# Mutational analysis of a nanobody against a DUF2642 domain-containing protein

The target was a DUF2642 domain-containing protein from Lentilactobacillus, possibly a single domain of it. The binding site lay mostly on its β-strands, where hydrophobic side chains sat among polar and charged ones.

Target sequence: MTMLTIATKEISNELMNAYKNKKLVRIQTGDGTLTGSVAAVNDDQAFIERPAKGVTVVKLGSIDHVQVLN

Starting nanobody (VHH) sequence: EVQLVESGGGLVQPGGSLRLSCAASGFPSSNNYFIHWVRRAPGKGEELVARLFVATGNTYYADSVKGRFTISADISKNTAYLQMNSLRVEDTAVYYCARYEIPDPSGGSADATAHWGQGTLVTVSS

Modelled complex:
Amino acid sequence: MTMLTIATKEISNELMNAYKNKKLVRIQTGDGTLTGSVAAVNDDQAFIERPAKGVTVVKLGSIDHVQVLN
Amino acid sequence: EVQLVESGGGLVQPGGSLRLSCAASGFPSSNNYFIHWVRRAPGKGEELVARLFVATGNTYYADSVKGRFTISADISKNTAYLQMNSLRVEDTAVYYCARYEIPDPSGGSADATAHWGQGTLVTVSS
């Protein structure tokens, strides 16, 4: 496995756990940060629901860091 | 040009069932979208009742409706549904569907565009 594949899988797993546990996440990308709840995760994208903003789609490969919020 | 039209609301007794429909027209043929069912009860704020990502089948249900409500979609008919069973007085609300179209997140992320219906009233009363 490559480091990109492992890193993306770890990010996907963190987001899936946040989805299942109904936790908010803060996601960092090269373009900035966003905070919301995880609505879905597929093979290459995460879908983040933000109050008053609706759904934001984020490429998994674009995510630098995920912080699960308590 | 795009439209969402809810139907299937009405008056029902506690313990009854209703099936809400959300018919879409003018949208591209795709399964890459979310359907939300949101309700607004008198004197209360909006509550996300159910959410479906059609492409993967991922669902979400509010704790208040789990086991009683089922969200689904028929892609060939561009229609989403909310099957509501074992209805209670506290389910009384105007129910809205919303369809979030997923953009290409070419810059890494992008906000989905939402389209809303005008709502259908569900009244649960003996």

Residues were numbered sequentially along each chain, not by an antibody scheme. All complexes were computer models, and all binding outcomes were predicted from them rather than measured.

In the starting model, the binder's CDR1 and CDR2 loops covered target A39, A40 and F47, while CDR3 ran along target V55 to K59. Each round mutated the working design, the best one up to that point.

Round 1. F53R and G108Q replaced a CDR2 ring resting on target A40 and F47 and a CDR3 glycine whose backbone hydrogen-bonded to that of target K59. The variant was predicted to bind worse and was dropped. It could not be placed reliably. A charge on a hydrophobic patch or reduced loop flexibility could have been responsible.

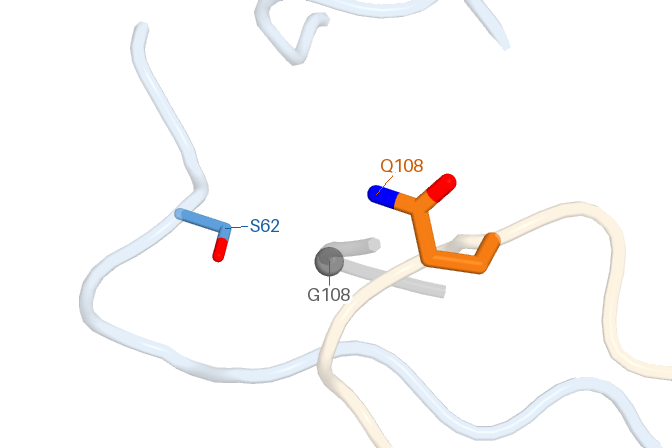
G108Q overlaid on the earlier pose near target S62, with the old residue gray, the new one orange and the target blue. These views use one predicted model apiece and draw its polar contacts as dashes; some don't hold up in repeat predictions, and the text doesn't count them.

Round 2. In CDR3, P105L altered a proline lying against target V57 and K59, and A110G an alanine paired with the target V57 backbone. Computed binding went down, and neither was kept. The new contacts were uncertain, though both mutations may have loosened the loop.

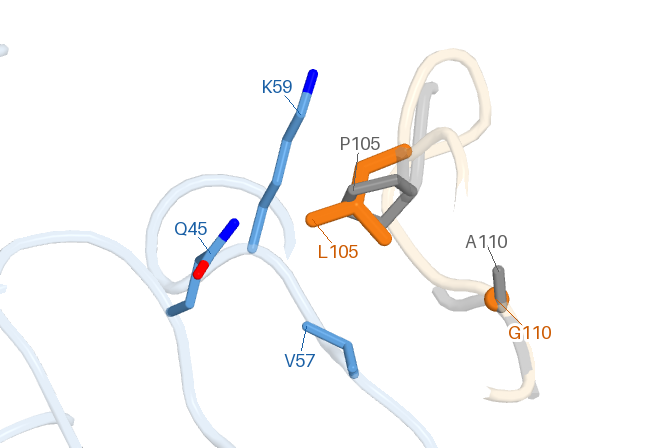
P105L and A110G with target Q45, V57 and K59.

Round 3. P105L was tested alone, again at the contact with target V57 and K59. It was predicted to be deleterious and was discarded. The mutation was thus unfavorable in this background even without A110G, but no dependable model showed why.

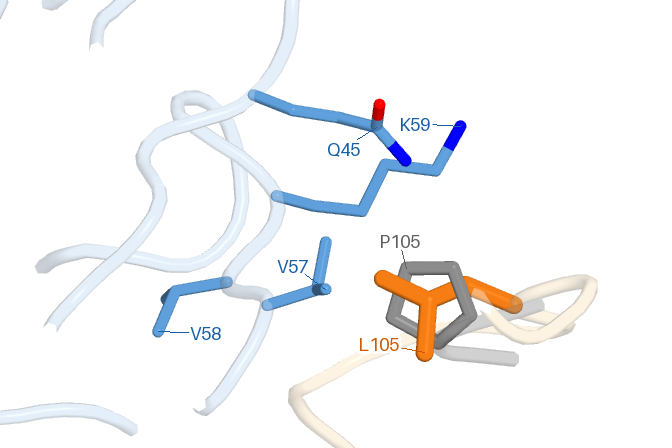
P105L with target Q45, V57, V58 and K59.

Round 4. N58V changed a CDR2 residue touching target A40, and A112Y a CDR3 residue that lay against target V55 and bonded to its backbone. The pair was predicted to bind worse and was set aside. No clear pose emerged. Tyrosine may have crowded the paired backbones, or valine may have lacked a useful polar group.

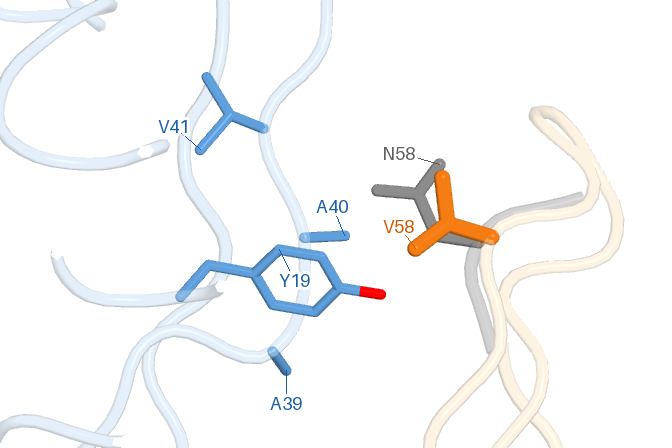
N58V overlaid on the earlier pose, with target Y19, A39, A40 and V41.

Round 5. F53V shortened the side chain covering target A40 and F47, while T59L replaced a CDR2 threonine that grazed target Y19. Computed binding fell, so the starting design stood. The variant's placement was uncertain; reduced hydrophobic coverage was a plausible cause, but the mutations were not separated.

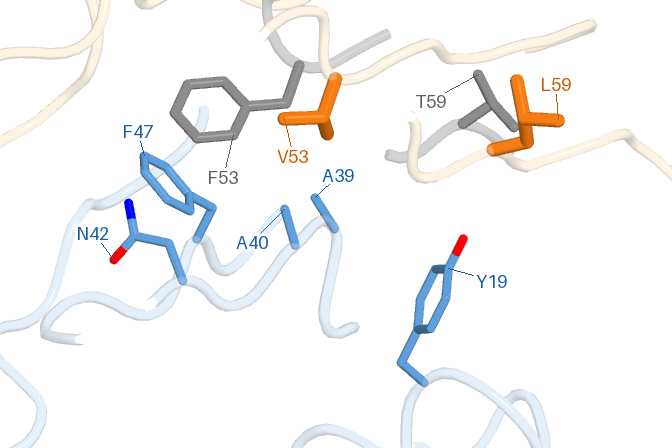
F53V and T59L with target Y19, A40 and F47.

Round 6. T59F put an aromatic ring at the marginal contact with target Y19. The variant was predicted to bind better and became the working design. Binder F59 hydrogen-bonded to target Y19 through its backbone, and binder H36 gained a hydrogen bond to target E49. Neither bond involved the ring, suggesting an indirect effect on how the nanobody sat.

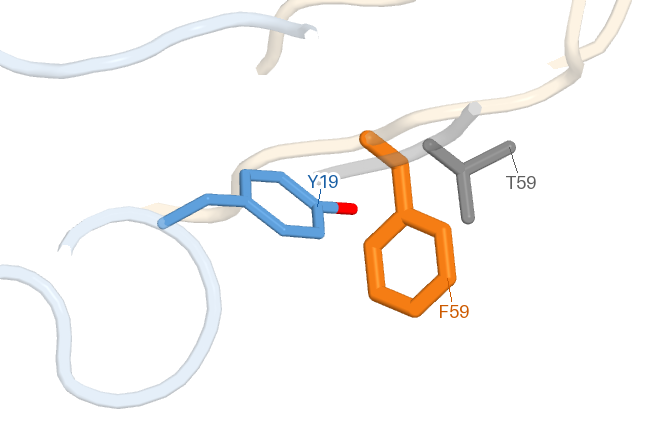
T59F with target Y19.

Round 7. A110L enlarged the residue paired with target V57, and D111Y replaced a CDR3 aspartate that formed a salt bridge with target R50 and a hydrogen bond with target T56. Computed binding went down sharply, and both were rejected. Without a reliable pose, added bulk and lost charge pairing both remained possible causes.

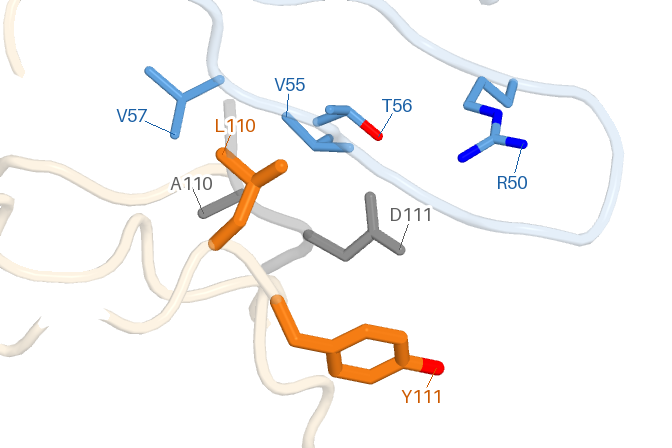
A110L and D111Y overlaid on the earlier pose, with target R50, V55, T56 and V57.

Round 8. P105L and A110G were applied with binder F59 present, changing the proline against target V57 and K59 and the alanine bonded to target V57. The variant was predicted to bind far worse and was dropped. Its contacts could not be assigned; a more mobile CDR3 was again a possible explanation.

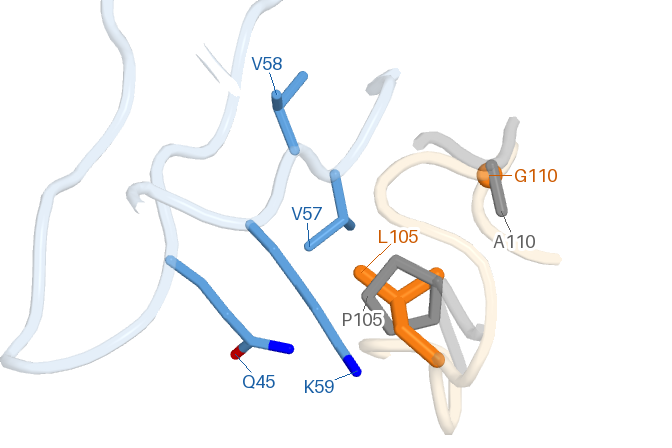
P105L and A110G with target Q45, V57, V58 and K59.

Round 9. T56Q lengthened a binder CDR2 residue that only brushed target A40. Computed binding went up substantially, and the mutation was carried forward. Binder Q56 formed a hydrogen bond with target N42, probably because its longer side chain brought an amide to a polar partner beyond threonine's reach.

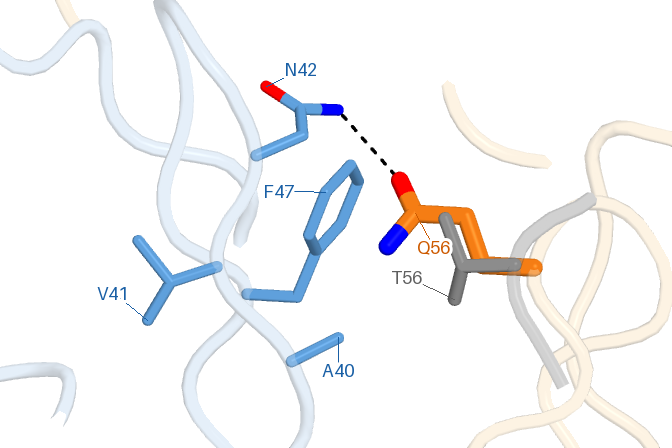
T56Q with target A40, V41, N42 and F47.

Round 10. P105L was introduced into the new working design, where the proline still met target V57 and K59. It was predicted to be neutral, and proline was retained. Leucine kept both contacts and added target V58. The contrast with round 3 suggested that a better-anchored CDR2 made the substitution tolerable.

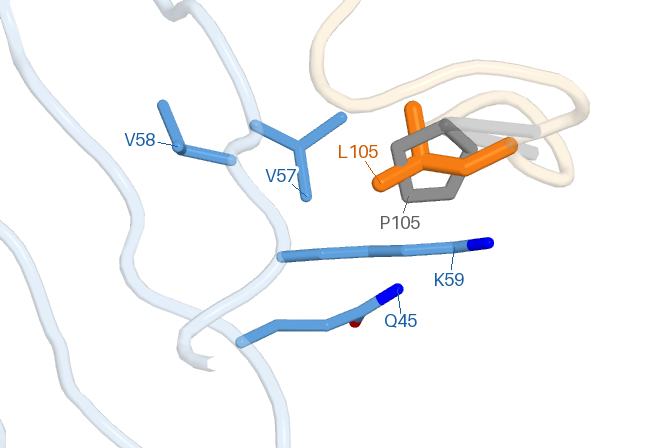
P105L beside target Q45, V57, V58 and K59.

Round 11. G107D added an acidic side chain to a CDR3 glycine in faint contact with target D31. It was predicted to be strongly deleterious and was not kept. No trustworthy pose was obtained. The loop may have needed glycine's small size or backbone freedom, and repulsion from target D31 could have added to the cost.

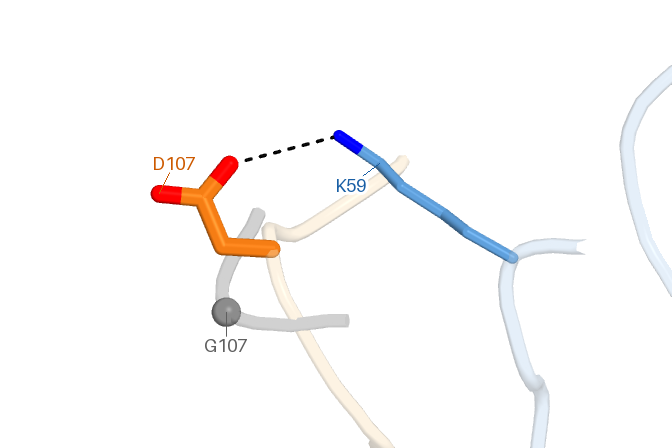
G107D with target K59.

Round 12. F59T restored threonine at a binder position that by then had no stable target contact, and S109W enlarged a CDR3 serine touching target V58. The variant was predicted to bind better, and both mutations entered the working design. Binder T59 made no lasting contact, whereas W109 spread across target T29, L34, T56 and V58. The backbones of binder P105 and G107 gained hydrogen bonds to target K59, and that of G108 switched from target S62 to D31. Burial of the large indole ring was the likeliest explanation, although S109W was not tested alone.

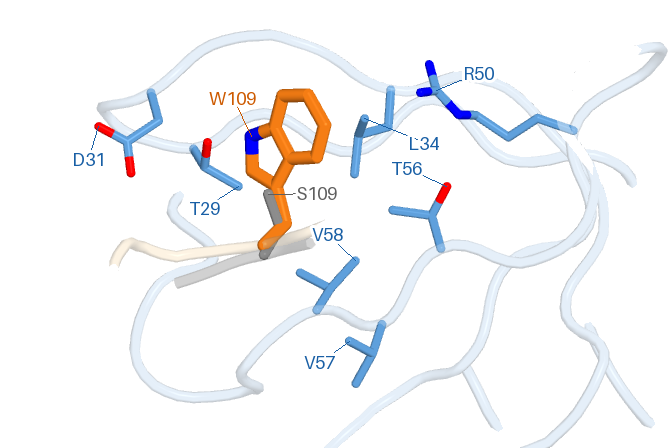
S109W with target T29, D31, L34, T56 and V58.

Round 13. F34I replaced a CDR1 ring lying on target A39, F47 and V55, and P105V the proline against target V57 and K59. Computed binding dropped steeply, and neither was retained. Binder V105 preserved the proline's contacts, but I34 scarcely reached target F47 and V55. Hydrogen bonds from binder H36 to target E49 and binder Q56 to target V41 disappeared, while binder D63 gained a salt bridge with target K22. These changes pointed to loss of the ring, without isolating it.

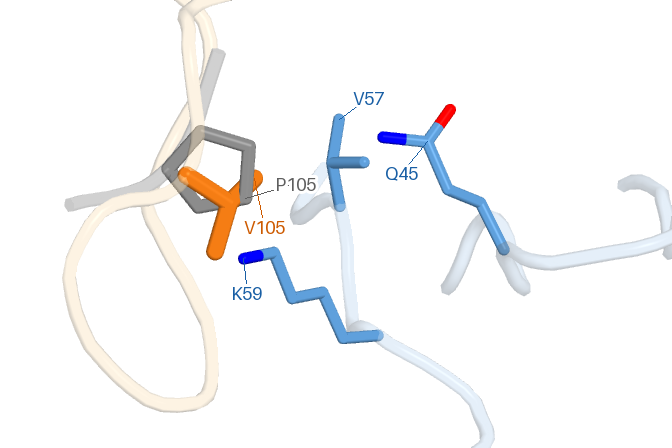
P105V with target Q45, V57 and K59.

Round 14. Y100R and S106R replaced a CDR3 tyrosine resting on target G54 and V55 and a serine that skimmed target K59. The pair was predicted to bind worse and was discarded. Binder R100 kept the tyrosine's partners, R106 found no stable one, and the three backbone hydrogen bonds gained in round 12 were lost. Extra positive charge may have suited this lysine-bearing stretch of the target poorly.

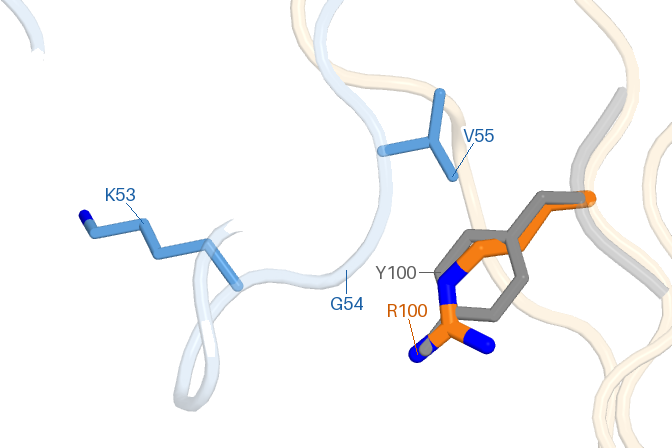
Y100R with target K53, G54 and V55.

Round 15. Q56T replaced the binder glutamine bonded to target N42 and the V41 backbone, and D111V the aspartate engaging target R50 and T56. Together they were predicted to be strongly deleterious, leaving the working design unchanged. The variant had no dependable pose. Reversing round 9 probably contributed, as might removing the salt bridge.

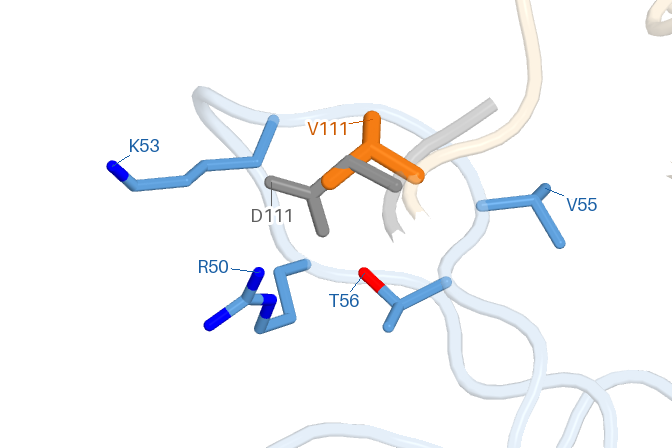
D111V with target R50, K53, V55 and T56.

Round 16. D111G alone removed the side chain that bonded to target R50 and T56. Computed binding went down markedly, so aspartate stayed. Binder G111 made only glancing contact with target V55 and T56, and contacts elsewhere with target Y19, N42 and K59 were lost. The aspartate appeared to help hold the wider interface in position, though glycine's flexibility may also have mattered.

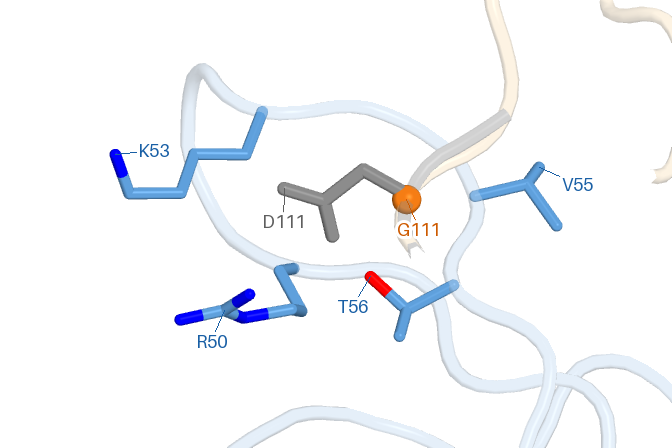
D111G with target R50, K53, V55 and T56.

Round 17. F53M and D111M substituted methionine for the ring on target A40 and F47 and for the aspartate at target R50 and T56. The variant was predicted to bind much worse and was rejected. Its placement was unresolved. Methionine offered neither a flat aromatic face nor a negative charge, and either deficit could have counted.

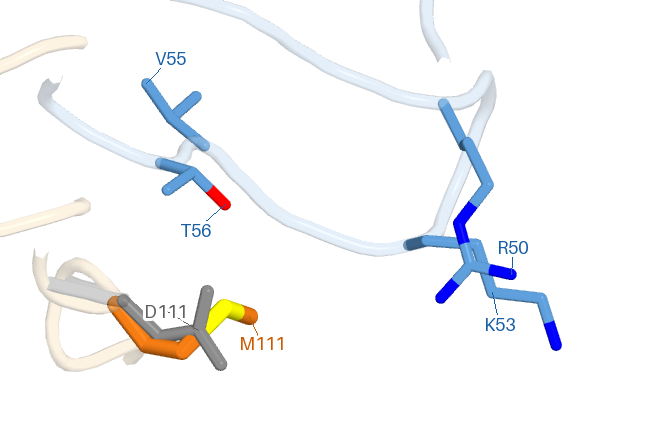
D111M with target R50, K53, V55 and T56.

Round 18. G107T and A110G altered residues whose backbones bonded to target K59 and V57, respectively. Computed binding declined, and neither was adopted. Binder G110 kept its bond, but T107 lost its own and merely grazed target D31, while binder G108 switched from target D31 back to S62. This fitted a preference for glycine at binder position 107, as in round 11, without excluding a cost from A110G.

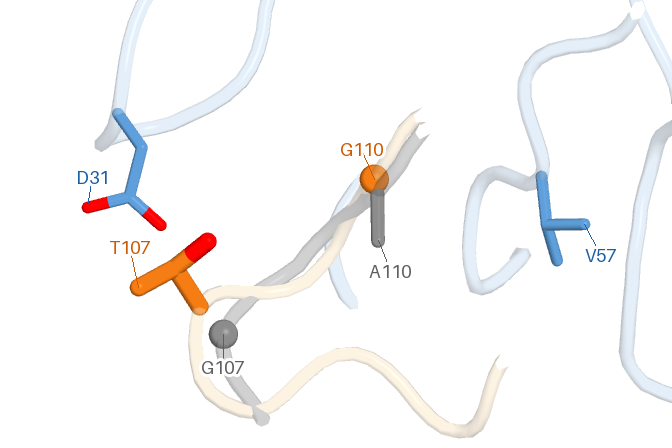
G107T and A110G with target D31 and V57.

Round 19. F53E and P105N replaced the ring on target A40 and F47 and the proline against target V57 and K59. The variant was predicted to bind far worse and was dropped. The nanobody adopted a different pose in which neither new residue held a stable contact. Polar side chains were probably poor substitutes at these largely hydrophobic contacts.

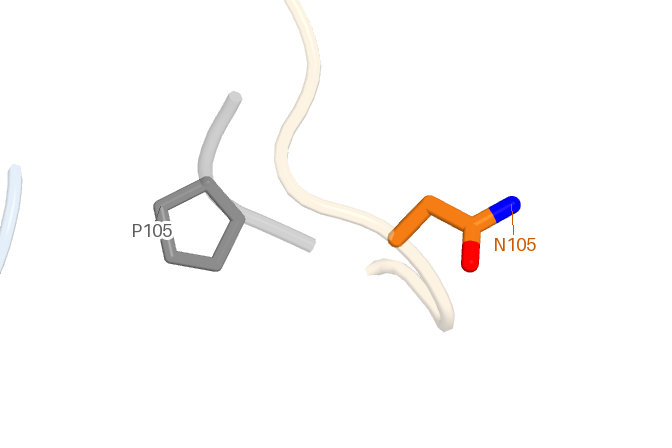
P105N with the earlier binder overlaid on the new pose and no target residue near enough to draw.

The best design overall came from round 12 and was predicted to bind far better than the start, with a confidently modeled interface. It carried T56Q and S109W, binder position 59 having returned to threonine.

Final nanobody sequence: EVQLVESGGGLVQPGGSLRLSCAASGFPSSNNYFIHWVRRAPGKGEELVARLFVAQGNTYYADSVKGRFTISADISKNTAYLQMNSLRVEDTAVYYCARYEIPDPSGGWADATAHWGQGTLVTVSS

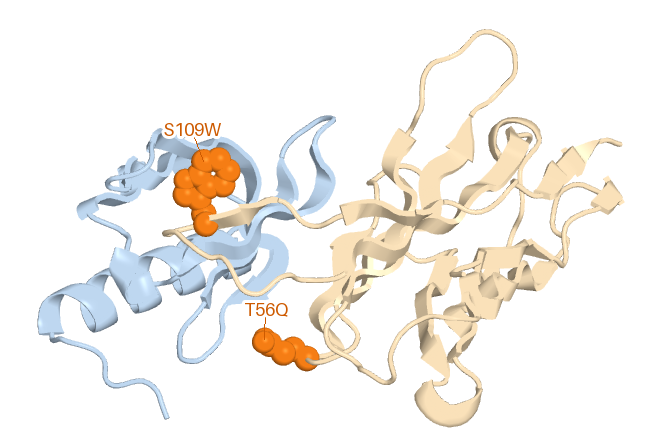
The final complex, with the target pale blue, the binder pale orange and the T56Q and S109W side chains as orange spheres.

Against this target, the predictions favored a CDR3 whose backbone paired with target K59, V57 and V55 through small residues at binder positions 108, 110 and 112. They also favored glycine at binder position 107, aspartate at 111 facing target R50 and T56, and probably a large aromatic residue at 109. Binder Y100, I102, P103 and P105 supplied the surrounding packing.

In the other loops, the favored arrangement placed binder F34 and F53 over the hydrophobic patch around target F47, with the long polar side chain of binder Q56 reaching target V41 and N42. Binder H36 and R51 engaged target E49, and binder N58 met target Y19.

The predictions argued most directly against removing the binder's D111 side chain or placing an acid at position 107. Paired mutations also suggested avoiding non-aromatic residues at binder positions 34 and 53, arginines at 100 and 106, glycine at 110, and bulk along the paired backbone.